Interviewer: The target is a SiaC family regulatory phosphoprotein domain-containing protein from Cytophagales, or possibly one domain of it: MKSLFVAEKYYTPQVSFNIENSLFEITGESFSEYSMDFYEPILSWLEAYTQQYSQTILFNFKVSYFNTSSSRRFYEILKILDGYHKAAKGYVMVNWFASPDDMDMIESGEDFKEDFDMPFEIVLKERSLVA

The starting design is a 79-residue minibinder: SRQEAIIEGIEKVLEEYKPEYKEVPQEFRVLIRGKLMEMKREGANEKLVSEFRELLDEFEPELDEEEKKLVNKLREVLQ

Where do they meet?

Designer: Mostly along the binder's third helix. It lies across target Y65, F66, T68, S71, Y75 and F112, beside an acidic stretch formed by target D104, E107, D111, E114 and D115. All structures and effects on binding here are computed, not measured.

Interviewer: Each mutant is compared with the best design so far, the template. What does G34A do, in helix 3?

Designer: It is predicted to strengthen binding, and becomes the template. Glycine offers only a backbone hydrogen bond to target T68, whereas alanine packs against target F66 and T68. The methyl group probably fills a small gap, and may also steady the helix.

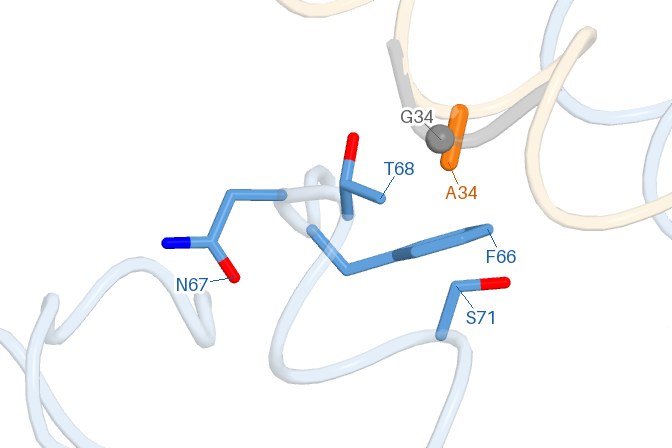
G34A beside target F66, T68 and S71, with the old side chain gray, the new one orange and target residues blue. Throughout, dashed lines are the polar contacts of just the one model drawn; the text counts only contacts that most of the models share.

Interviewer: And V30H, one turn earlier?

Designer: Predicted binding is much weaker. Histidine keeps valine's packing against target D111 and F112 and reaches Y75 and D115, but the backbone hydrogen bond to target S71 goes. Binder Q26 also loses its bonds to the target backbone, suggesting that the ring crowds its neighbor.

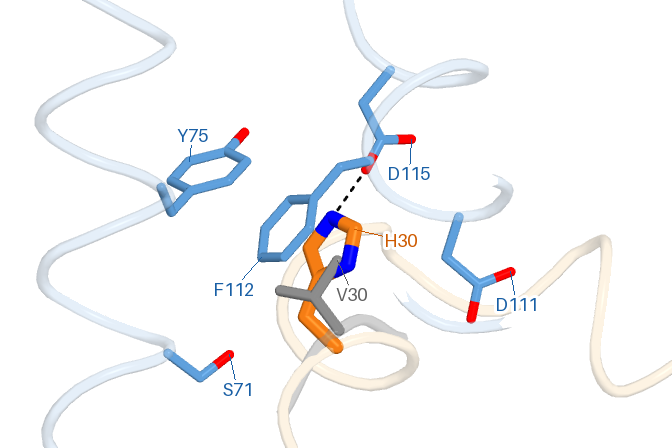
V30H with target S71, Y75, D111, F112 and D115.

Interviewer: What about changing that neighbor, with Q26Y?

Designer: The predicted effect is strongly negative. Glutamine hydrogen-bonds to the backbone of target D111 and F112 and rests against Y75, D115 and F116. Tyrosine keeps only the Y75 and D115 contacts, apparently unable to replace the amide.

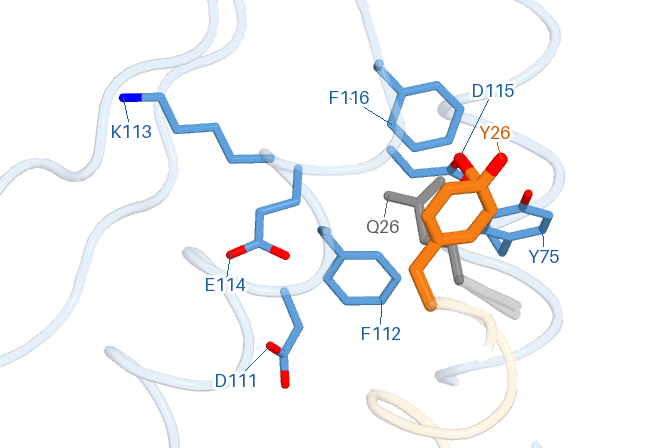
Q26Y with target Y75 and D111 through F116.

Interviewer: How does M37D fare, further along helix 3?

Designer: It is predicted to weaken binding greatly. Methionine lies against target F66 and D104, while the mutant has no reliable placement. Aspartate would probably sacrifice the nonpolar contact and repel D104.

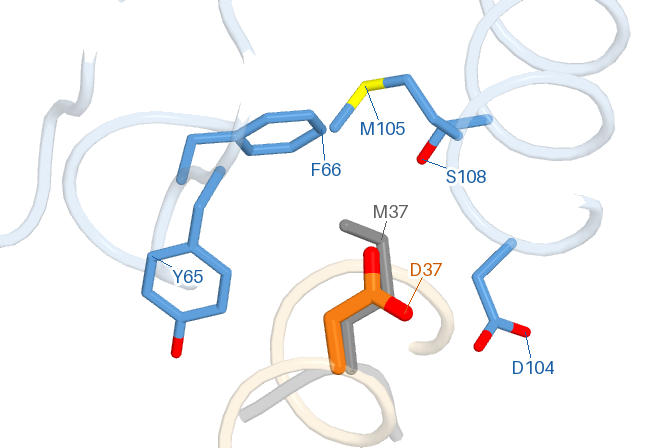
M37D laid onto the earlier design's pose, near target F66, D104 and M105.

Interviewer: And R33L, in the middle of that helix?

Designer: Predicted binding is far weaker. Arginine packs against target E107 and S108 and forms a salt bridge with D111. No dependable complex emerges with leucine, plausibly because this acidic patch needs a positive partner.

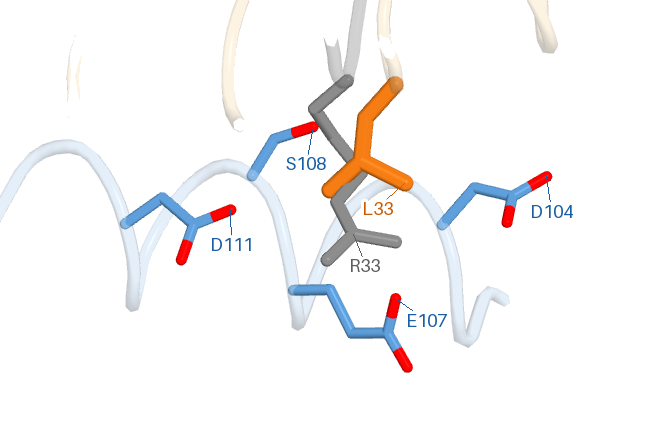
R33L with target D104, E107, S108 and D111.

Interviewer: What happens with V30I/A34S?

Designer: The predicted effect is negative. Isoleucine adds contact with target Y75 but loses the backbone bond to S71, while serine adds hydrogen bonds to target T68 and S71. Binder R29 loses its salt bridge to target D115. Both side chains grow in what may be a tight space, and neither can be blamed alone.

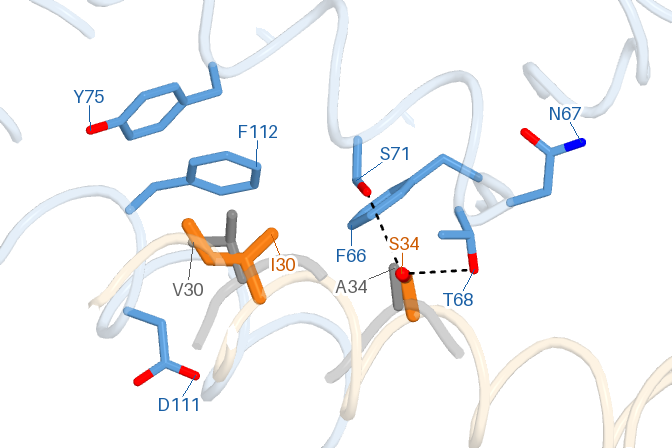
V30I/A34S with target F66, T68, S71, Y75 and F112.

Interviewer: What about Y21M, in helix 2?

Designer: This mutation is predicted to weaken binding sharply. Tyrosine hydrogen-bonds to target D111, whereas methionine has no hydroxyl and finds no lasting contact. The salt bridge from binder R29 to target E114 also disappears.

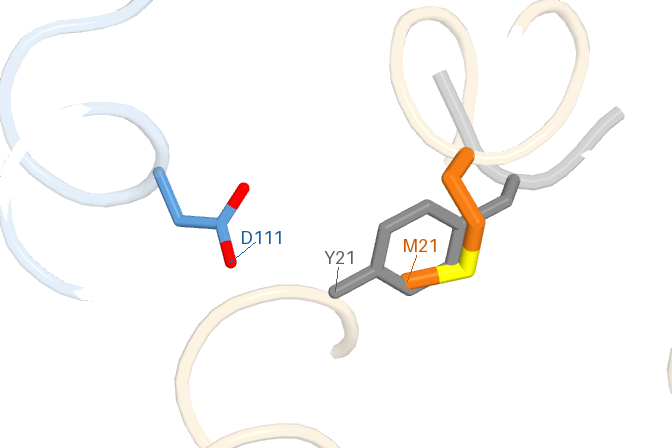
Y21M with target D111.

Interviewer: And L55K, in helix 4?

Designer: Its predicted effect is strongly negative. Leucine only grazes target R72, and the mutant cannot be placed with confidence. So slight a contact explains little, though lysine might repel R72 or disturb the binder's own packing.

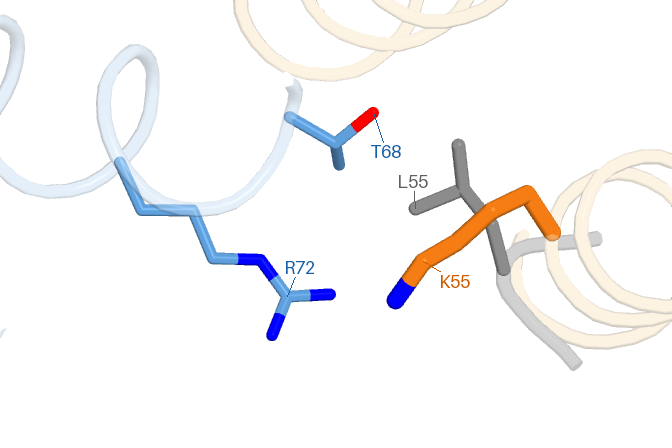
L55K with target T68 and R72.

Interviewer: What does L70F do, in helix 5?

Designer: Predicted binding is stronger, so the template now carries G34A/L70F. Neither side chain has a steady contact with the target, so contacts do not explain the gain. Better packing within the binder is one possibility.

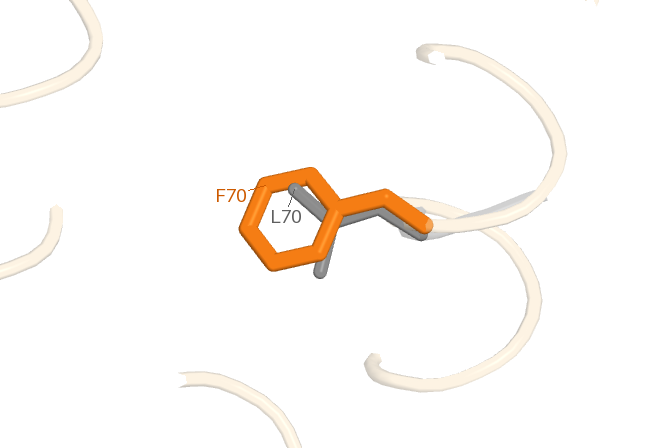
L70F, with no target residue close enough to be drawn.

Interviewer: Back in helix 3, how about Q26W/V30I?

Designer: Predicted binding is much weaker. The template's Q26 and V30 both engage target D111 and F112, but this mutant has no convincing bound arrangement. Losing the glutamine amide is a reasonable suspect, given Q26Y, although isoleucine may contribute.

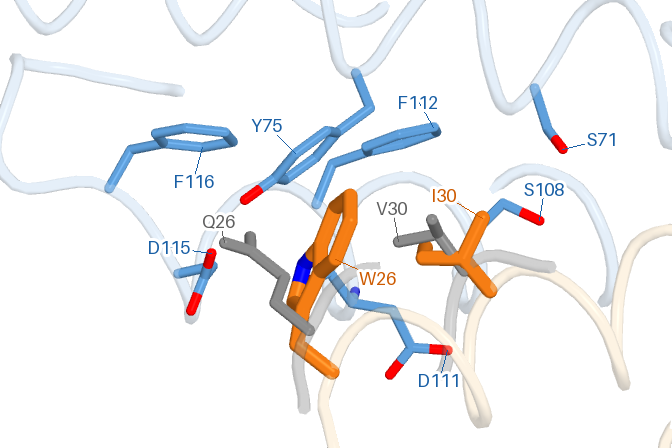
Q26W/V30I with target S71, Y75, D111, F112 and F116.

Interviewer: And K47H, in helix 4?

Designer: It is predicted to weaken binding. Lysine brushes target E33, and histidine makes no persistent contact. Binder E38 and E51 now lie close to that glutamate, so lysine may help offset the local negative charge.

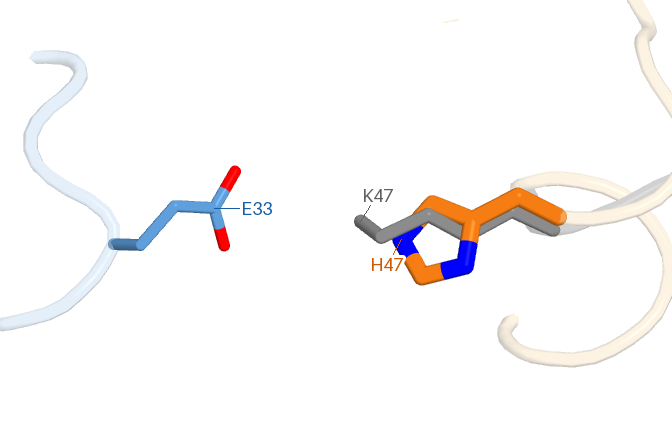
K47H with target E33.

Interviewer: What about E42W, at the end of helix 3?

Designer: The predicted effect is large and negative. Glutamate hardly reaches target Y65, while tryptophan hydrogen-bonds to it and packs against target F31. However, binder Y21, Q26 and R29 each lose a contact at the other end of the site, as though the bulky ring shifts the binder.

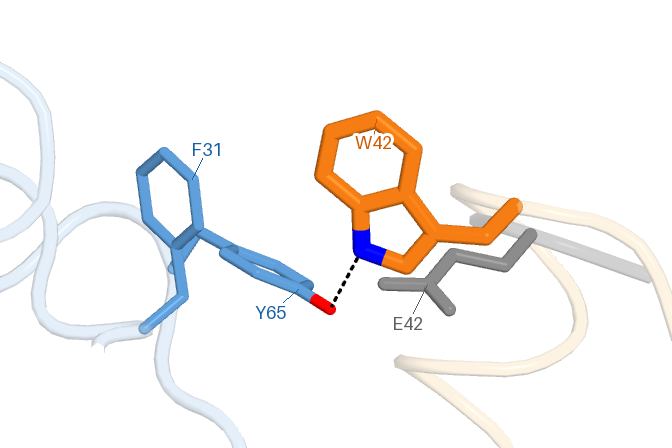
E42W with target F31 and Y65.

Interviewer: How does K47R compare with the template?

Designer: Predicted binding is weaker. Arginine skims target E33 just as lysine does, so the contacts give no explanation. Positive charge alone seems insufficient here.

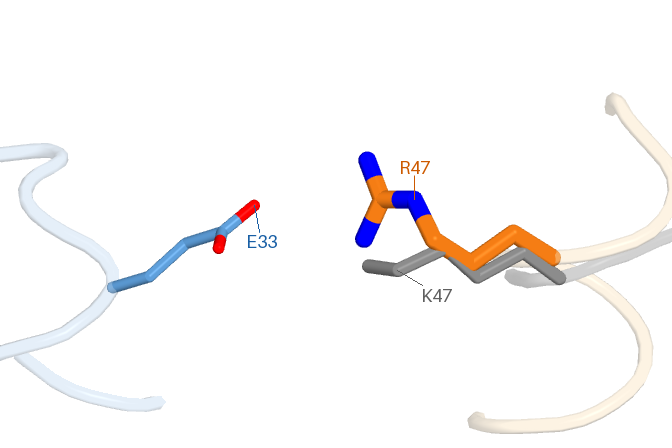
K47R with target E33.

Interviewer: And M37I/R41K, both in helix 3?

Designer: Together they are predicted to weaken binding. Isoleucine stays against target D104 but trades F66 for Y65. Lysine keeps arginine's contact with target Y65 but lacks its salt bridge to target E29. Shorter reach at either position could be responsible.

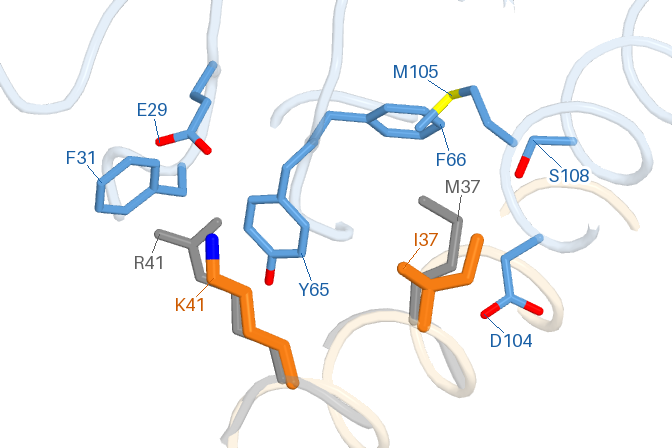
M37I/R41K with target E29, Y65, F66 and D104.

Interviewer: What does V30I/A34S do now that the template includes L70F?

Designer: The predicted effect is again negative. Serine gains the same bonds to target T68 and S71, and isoleucine again exchanges the S71 bond for Y75 packing. This time binder Y21 and Q26 lose packing contacts. Extra hydrogen bonds need not mean a better fit.

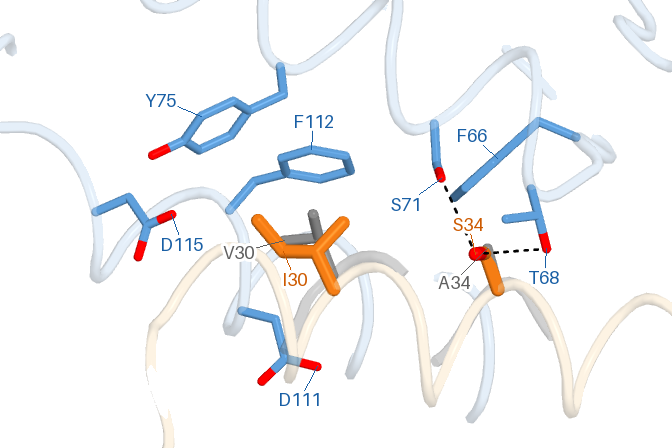
V30I/A34S with target T68, S71, Y75, D111 and F112.

Interviewer: What about M37K/E42L?

Designer: Predicted binding is far weaker. No trustworthy complex shows what replaces methionine's packing or glutamate's faint contact with target Y65. A charge beside target F66 may be costly, as with M37D, but the two mutations cannot be separated.

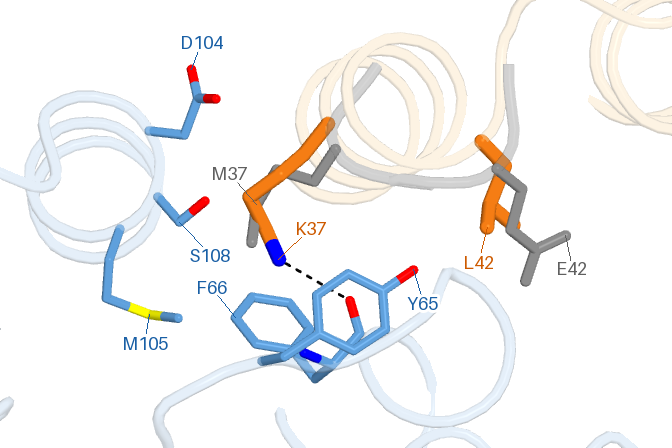
M37K/E42L with target Y65, F66, D104 and M105.

Interviewer: And R33K?

Designer: It is predicted to weaken binding greatly. In this template arginine bridges to target E107 and D111, while lysine bridges to D104 and E107, leaving D111. Binder Y21, E27 and V30 lose contacts too. Taken with R33L, this suggests that arginine's reach and broad, forked tip matter beyond its charge.

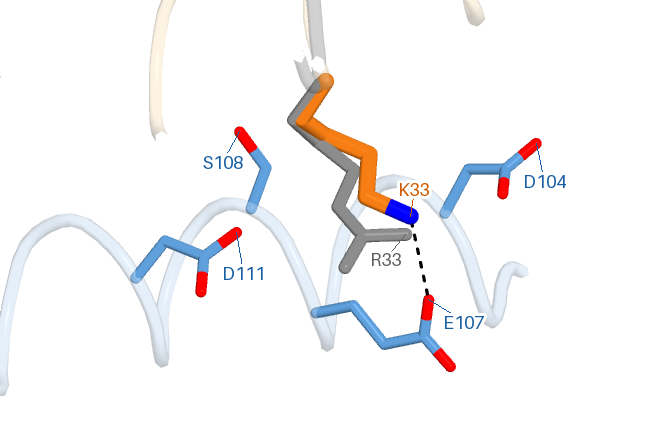
R33K with target D104, E107, S108 and D111.

Interviewer: How does L31D fare, also in helix 3?

Designer: The predicted effect is strongly negative. Leucine packs against target T68, S71 and R72. Aspartate keeps the T68 contact, hydrogen-bonds to S71 and forms a salt bridge with R72, but these may not repay the cost of shedding its water. Binder Q26 also loses its bond to the backbone of target F112.

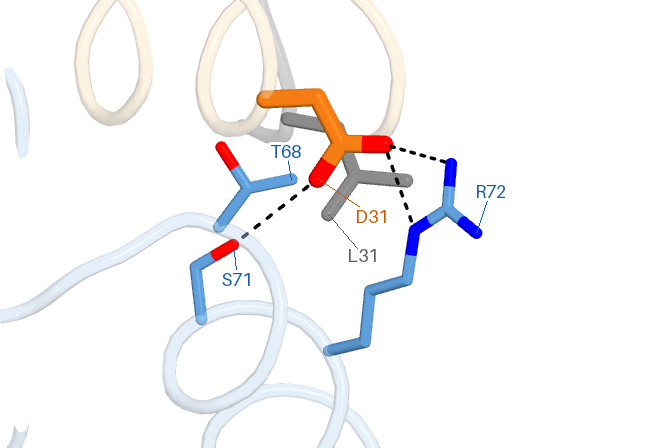
L31D with target T68, S71 and R72.

Interviewer: And K18R/K35Q, in helices 2 and 3?

Designer: Predicted binding is stronger, and both mutations join the template. Binder K18 has no steady partner, whereas R18 forms a salt bridge with target E107. Binder Q35 keeps the backbone bond to target T68 without lysine's packing. Binder R33 gains a bridge to target D104, while binder L31 and A34 each shed a contact. Better charge pairing may explain the gain, but neither mutation is isolated.

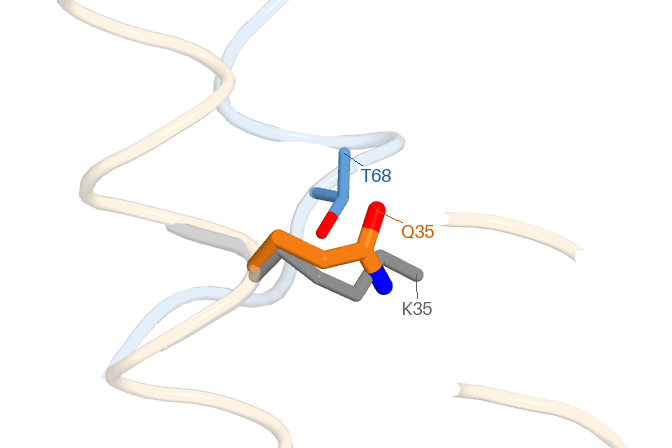
K35Q with target T68.

Interviewer: Which design is best overall?

Designer: K18R/G34A/K35Q/L70F, with a confidently modelled interface and much stronger predicted binding than the start: SRQEAIIEGIEKVLEEYRPEYKEVPQEFRVLIRAQLMEMKREGANEKLVSEFRELLDEFEPELDEEEKKFVNKLREVLQ

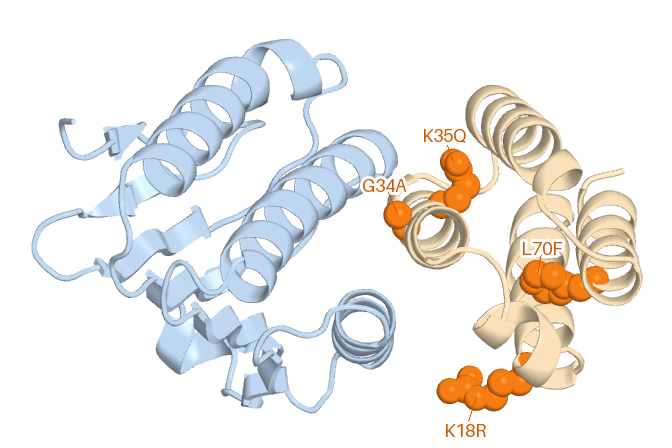
The final complex, with the target pale blue, the binder pale orange and side chains that differ from the start as orange spheres.

Interviewer: So what does this target want from a binder?

Designer: The predictions favor a closely fitting helix with positive charge facing the acidic stretch. On the binder, that means arginine at 33, glutamine at 26 to bond with the target backbone, and tyrosine at 21 for target D111. Binder R18, K22, R29 and K40 add salt bridges along that stretch, while R41 and K47 pair with target E29 and E33.

For packing, they favor alanine at binder position 34, valine at 30, leucine at 31 and methionine at 37, supported by leucine at 55 and phenylalanine at 70. They disfavor rings at 26, 30 and 42, aspartate at 31 or 37, and new contacts gained at the expense of those around target D111 and F112.